# Tuning a nanobody against a DUF427 protein

The starting design was a 124-residue nanobody aimed at a DUF427 domain-containing protein from Algihabitans albus. Every structure and binding outcome here was computed, and none was measured.

Target sequence: MAETKQKPRIDVVDLSETLEVLFNGEIITRSSRAKVLFEGSLPARYYVPASDVRLELLRPTATKTHCPWKGEANYFSIEVGGKVAEDAVWSYRNPIPEMTKIAGLLSFYPERVDKLHLV

Starting nanobody: QVKLEESGGGSVQTGGSLRLTCAASGRTSLLYAMGWFRQAPGKEREFVSGIRLYDGHTGYADSVKGRFTISRDNAKNTVDLQMNSLKPEDTAIYYCAASRDHDGFDYEEMYQYWGQGTQVTVSS

Co-folded model of the target and the binder:
Amino acid sequence: MAETKQKPRIDVVDLSETLEVLFNGEIITRSSRAKVLFEGSLPARYYVPASDVRLELLRPTATKTHCPWKGEANYFSIEVGGKVAEDAVWSYRNPIPEMTKIAGLLSFYPERVDKLHLV
Amino acid sequence: QVKLEESGGGSVQTGGSLRLTCAASGRTSLLYAMGWFRQAPGKEREFVSGIRLYDGHTGYADSVKGRFTISRDNAKNTVDLQMNSLKPEDTAIYYCAASRDHDGFDYEEMYQYWGQGTQVTVSS
């Protein structure tokens, strides 16, 4: 029998380090409660609770994307002092059941912020 | 708001080469990845190759590794697929696709923009 193509391995683990994200001179998040998601050969992605993020600086957008192994992602721009990082943040609000660990958490494009690092 | 145009398809003999080009126009600054998919008669569309636009990381289907090379030209907003050592089983319509998804790469559901496709035919 021919082998069927399998979904990528996805692992979500607690991050021991603090994640800090900076944009236009502001700390957007500094969270000690991040999770890190590993998915095949994709870059590692850090997810933080929304309560650790300065949500008043985020602007929801109409952008949506779909992953068969995580669900629908919703997107936000970051706005600080008139500077905008367009669609720089995503969240799986209602992920597929296997991904409930990241439900409602926020993750950032590192290339769309000024700094994203572990401290 | 993103348009994709493929070029470079055609007919070649087994062992030949073709180079496909995909030109992206419109609001391309938010694209995360571009890639190539193909659909042979009677088969489902499948991933061929992809490239992450911000760092150039590439991926390939196992069936094309070592024969196909994906590349991008940042100044022209183009992505090329160099196809060498072509076989009859490479015969398909080849589609360029582009993704805004933060993880978009090898699953077609993660791509929001699609070209109309270009035929590649490889004869024995």

Residues are numbered sequentially along each chain, not by an antibody scheme.

CDR3 made most of the contacts. Its H102 sat among the target's aromatics, hydrogen-bonding to Y75, W90 and Y92, while its D103 formed salt bridges with target R45 and K70. Further along, Y107 and M110 covered the target's C67–W69 stretch. CDR1 reached target E86, R45, Y109 and R112, and CDR2 rested on target P43 and E111.

Each mutant was made from the best design so far, the incumbent, and compared with it.

## 1. M110F

The M110F mutant was predicted to bind the target worse. The methionine, in CDR3, had packed against target C67, and with phenylalanine there was no reliable model of the complex. A flexible thioether can mould itself to a surface, and I suspect a rigid ring could not settle into the same space.

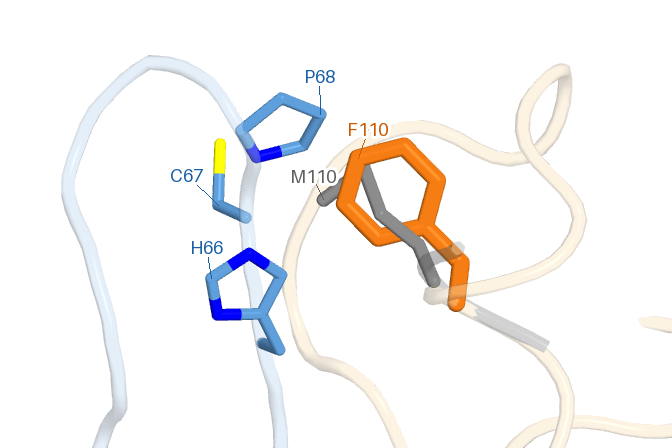
M110F beside target H66, C67 and P68, with the old side chain gray, the new one orange and target residues blue. Throughout, dashed lines are the polar contacts of just the one model drawn; some don't hold up in repeat predictions, and the text doesn't count them.

## 2. Y107N

Y107N made predicted binding much weaker. This CDR3 tyrosine had lain against target P68 and W69 and hydrogen-bonded to the tryptophan. The mutant could not be placed with confidence. Asparagine can still make hydrogen bonds, but it lacks the reach and the broad face that suit proline and tryptophan, which probably explains the drop.

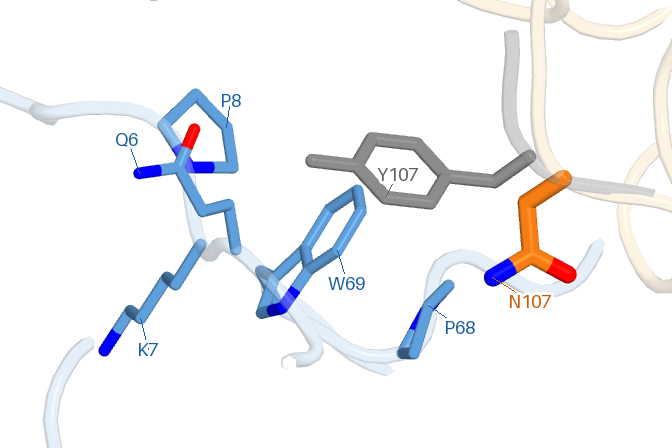
Y107N with target Q6, K7, P8, P68 and W69.

## 3. E109R

As I read the prediction, E109R was a large loss for binding. The CDR3 glutamate had only grazed target H66, yet the arginine mutant gave no trustworthy pose. So light a contact does not explain the result. Reversing the charge may have upset the local electrostatics or the shape of the loop.

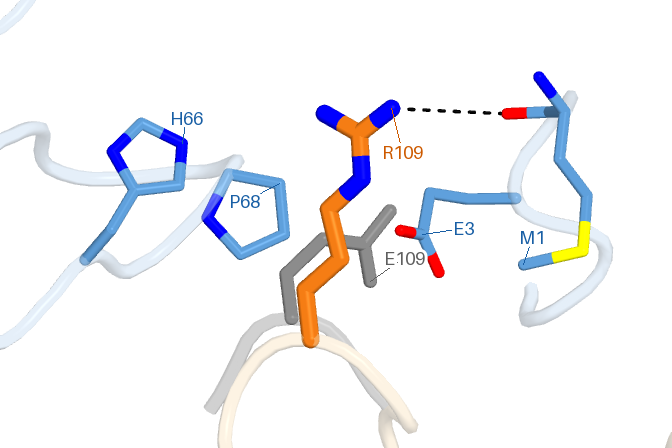
E109R with target M1, E3, H66 and P68.

## 4. Y54K

The Y54K mutant came out as a poorer predicted binder. In CDR2, the tyrosine had packed on target E111. Lysine next to glutamate looks attractive on paper, but the complex became too uncertain to show any pairing. Exposed charges are well solvated already, so the lysine may have surrendered packing for little return. The starting design remained the incumbent.

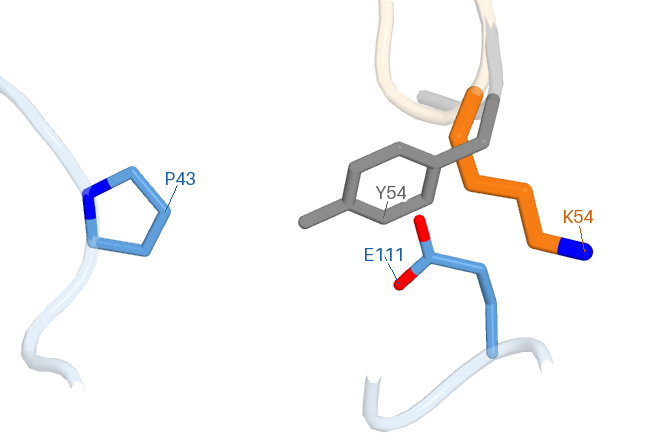
Y54K with target P43 and E111.

## 5. Y54V

Y54V strengthened predicted binding. Valine packed on target E111 just as tyrosine had, so the contacts alone do not account for the gain. Taken with the lysine result, it suggests that this spot suits a compact nonpolar group against the glutamate's methylenes. This mutant became the incumbent.

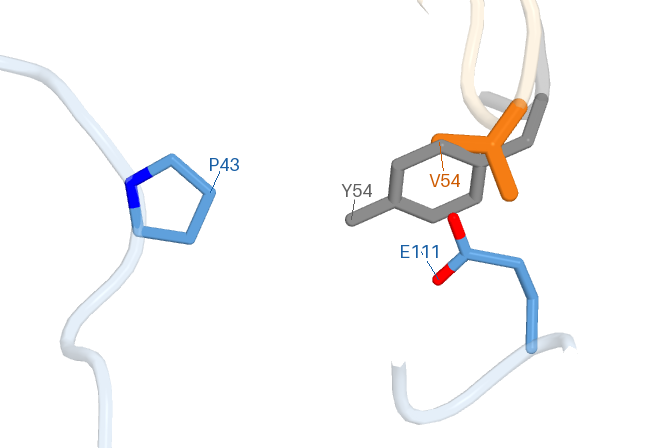
Y54V with target P43 and E111.

## 6. R100L

R100L was a computed gain for binding. In the incumbent, this CDR3 arginine had a salt bridge with target D87 and a hydrogen bond to target T63. Leucine gave those up and kept only the backbone hydrogen bond to target Y109. My inference is that the polar contacts had not repaid the cost of desolvating and ordering a long, charged side chain. R100L was carried forward with Y54V.

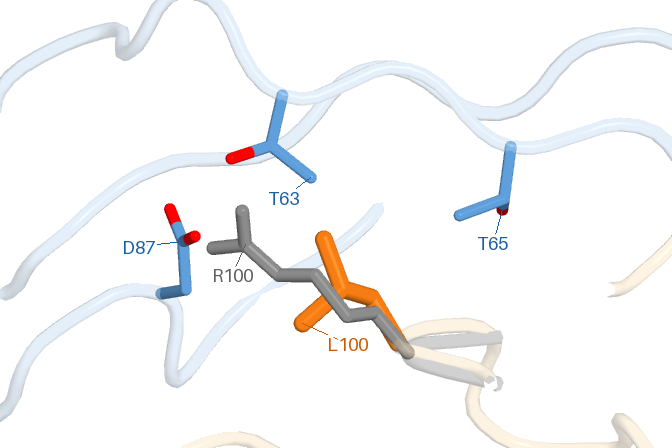
R100L with target T63, T65 and D87.

## 7. D101L

The D101L mutant was predicted to bind about as well as the incumbent. The CDR3 aspartate had hydrogen-bonded to target T65 and packed against it. Leucine lost the bond but packed on both T65 and C67 of the target.

Its neighbours shifted too. Binder E109 gained packing on target P68, while binder D103 lost its contacts with target L42 and R45, and binder M110 left target C67. The gains and losses seem to have cancelled, and the change was not kept.

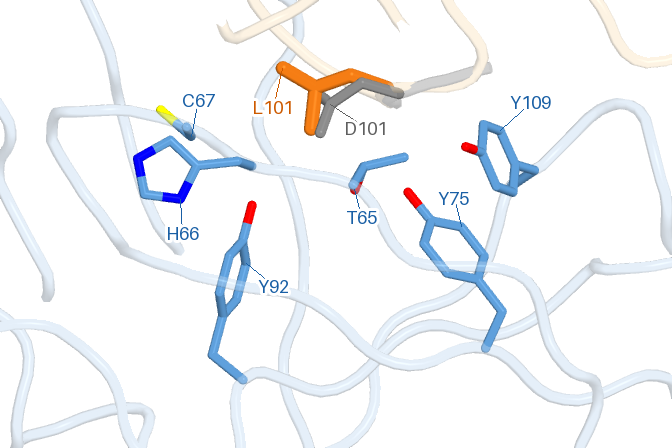
D101L with target T65, H66, C67, Y75, Y92 and Y109.

## 8. D106Y

D106Y left predicted binding essentially unchanged. The aspartate in CDR3 had just brushed target K5, and the tyrosine just brushed target S41 instead. Neither really engaged the surface, so the ring presumably had little to contribute. The aspartate stayed.

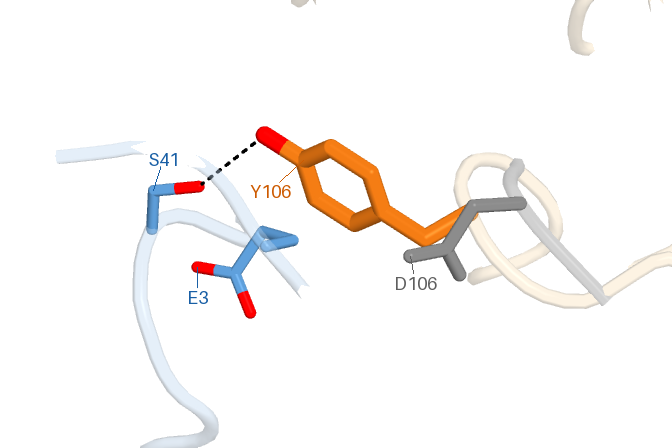
D106Y with target E3 and S41.

## 9. D101H

By my reading, D101H was a gain for predicted binding. Histidine preserved the aspartate's hydrogen bond and packing with target T65, although binder H102 lost its backbone hydrogen bond to target Y109. No new contact explains the improvement. Plausibly histidine combined the merits of the other residues tried here, hydrogen-bonding like aspartate while offering a largely uncharged surface like leucine. The incumbent now carried Y54V+R100L+D101H.

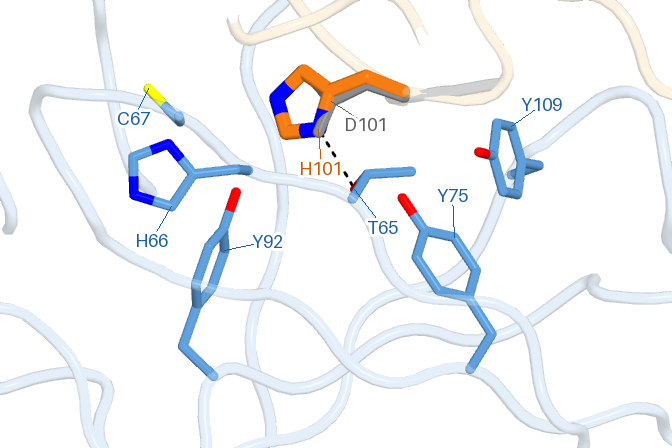
D101H with target T65, H66, C67, Y75, Y92 and Y109.

## 10. D103L

The D103L mutant was expected to bind far worse. This CDR3 aspartate had bridged to target R45 and K70 and packed on target L42, albeit close to the like charge of target E39. Leucine packed on target L42 and C67 but had no salt bridges, and binder H101 lost its hydrogen bond to target T65. A bulky hydrophobe probably sat badly among these charges and disturbed the loop.

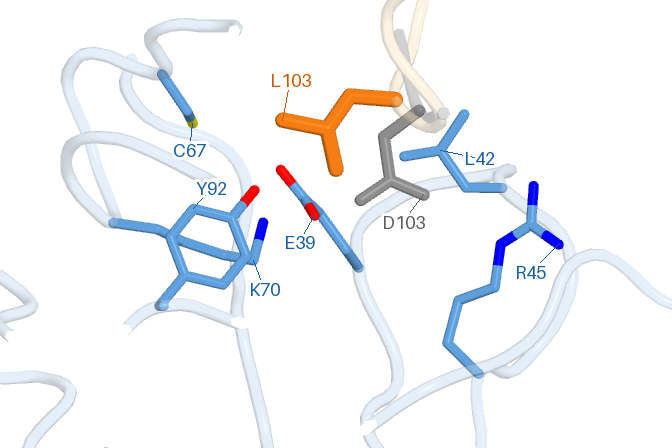
D103L with target E39, L42, R45, C67, K70 and Y92.

## 11. D103G

D103G made little difference to computed binding. Glycine also gave up the salt bridges with target R45 and K70, leaving only a glancing contact with target L42. Losing those bridges therefore seems insufficient to explain the leucine result, which points more to greasy bulk in a charged site. The aspartate's attractions may have been partly offset by repulsion from target E39. It was retained nonetheless.

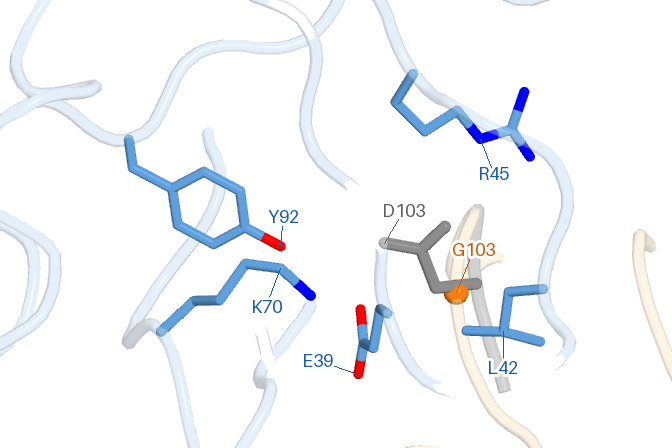
D103G with target E39, L42, R45, K70 and Y92.

## 12. Q112Y

To my eye, Q112Y was a major loss for modelled binding. The CDR3 glutamine had only skimmed target K64 and T65. Tyrosine did more, hydrogen-bonding to the backbone of target K64 and H66 and packing on T65, but binder H101 lost its hydrogen bond to that threonine.

The ring may have crowded H101 out of position. I would not blame the lost bond alone, since D101L had shed the equivalent one without penalty.

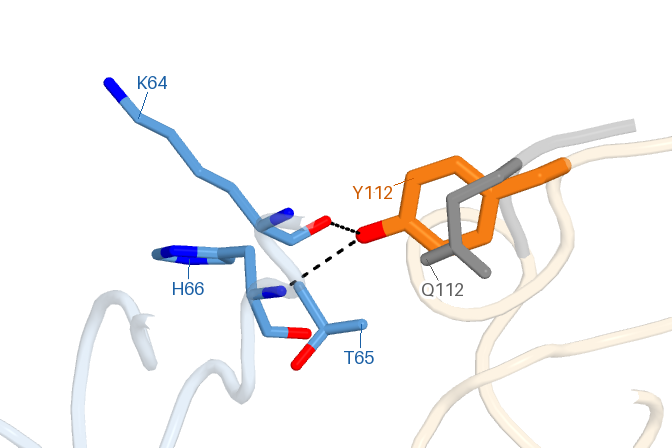
Q112Y with target K64, T65 and H66.

## 13. Y32L

The Y32L mutant was predicted to be a far poorer binder. The CDR1 tyrosine had hydrogen-bonded to target R45 and packed on target Y109, both of which also met the backbone of CDR3. No dependable pose emerged with leucine. It removed the hydroxyl and the ring together, so either or both could have mattered.

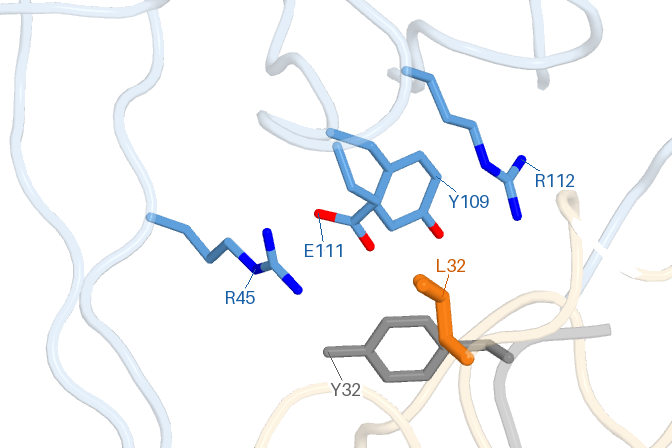
Y32L with target R45, Y109, E111 and R112.

## 14. R27Y

R27Y had no clear effect on predicted binding. The CDR1 arginine had formed a salt bridge with target E86, and tyrosine replaced it with a hydrogen bond and packing on the same residue. That looked like an even trade, implying that a positive charge was optional here. The incumbent stood.

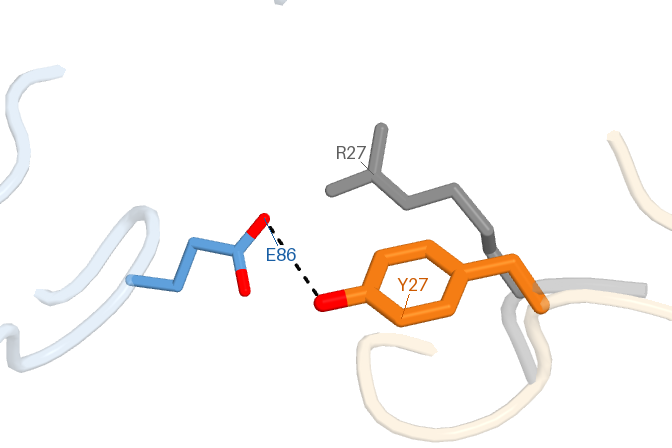
R27Y with target E86.

## 15. R27K

I would call R27K a non-event for computed binding. Lysine kept the salt bridge with target E86, and binder H101 picked up packing on target C67 without evident benefit. The glutamate seemed content with any of these long hydrogen-bond donors, and the arginine stayed.

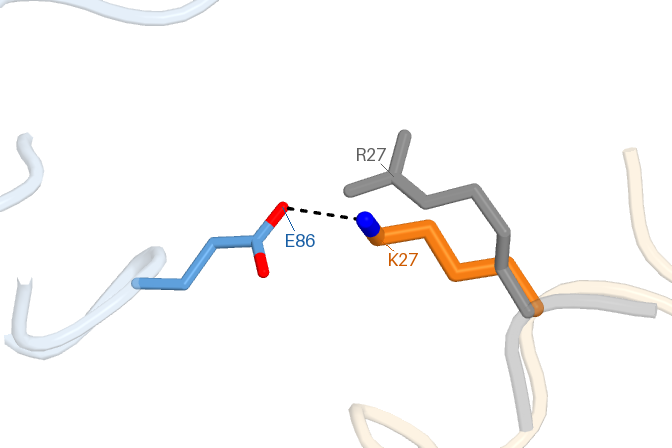
R27K with target E86.

## 16. E109H

The E109H mutant was predicted to bind worse. The CDR3 glutamate had lightly touched target H66 and P68, and histidine brushed only H66. Again the contacts say little. Both replacements at this position removed a negative charge, so the acid may have helped through longer-range attraction or by supporting the loop. The change was dropped.

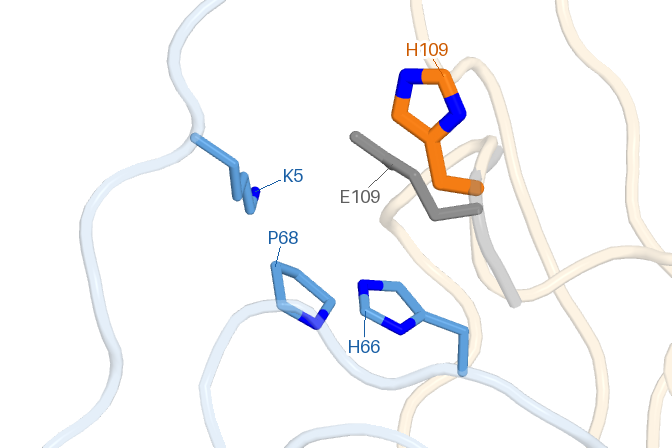
E109H with target K5, H66 and P68.

## What this target wants from a binder

The best design overall was Y54V+R100L+D101H. It was predicted to bind far better than the start, with a confidently modelled interface.

Final nanobody: QVKLEESGGGSVQTGGSLRLTCAASGRTSLLYAMGWFRQAPGKEREFVSGIRLVDGHTGYADSVKGRFTISRDNAKNTVDLQMNSLKPEDTAIYYCAASLHHDGFDYEEMYQYWGQGTQVTVSS

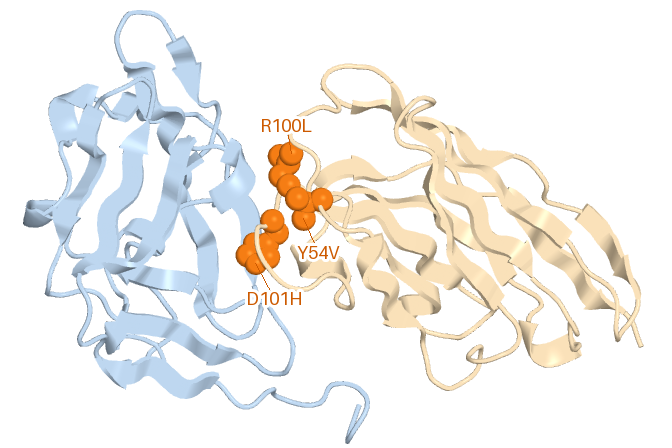
The whole final complex, with the target pale blue, the binder pale orange and the side chains that differ from the start as orange spheres.

The predictions favor an interface built around CDR3. Binder H102 stayed among target Y75, W90, Y92 and Y109, though its importance was never tested by mutation. They favor keeping tyrosine at binder 107 against target P68 and W69, tyrosine at 32 against target R45 and Y109, and flexible methionine at 110 against target C67 and P68. Glutamate was preferred at binder 109 despite its scant contact.

The predicted gains came from a small nonpolar valine at binder 54, leucine in place of arginine at 100, and histidine at 101 facing target T65. Binder 27 accepted arginine, lysine or tyrosine opposite target E86, 106 accepted aspartate or tyrosine, and 103 accepted aspartate or glycine.

The models argue against hydrophobic bulk at binder 103, a large ring at 110 or 112, lysine at 54, arginine or histidine at 109, and loss of the tyrosine at 32 or 107. Across this surface, they favor side chains that fit their surroundings over those that simply add contacts or salt bridges.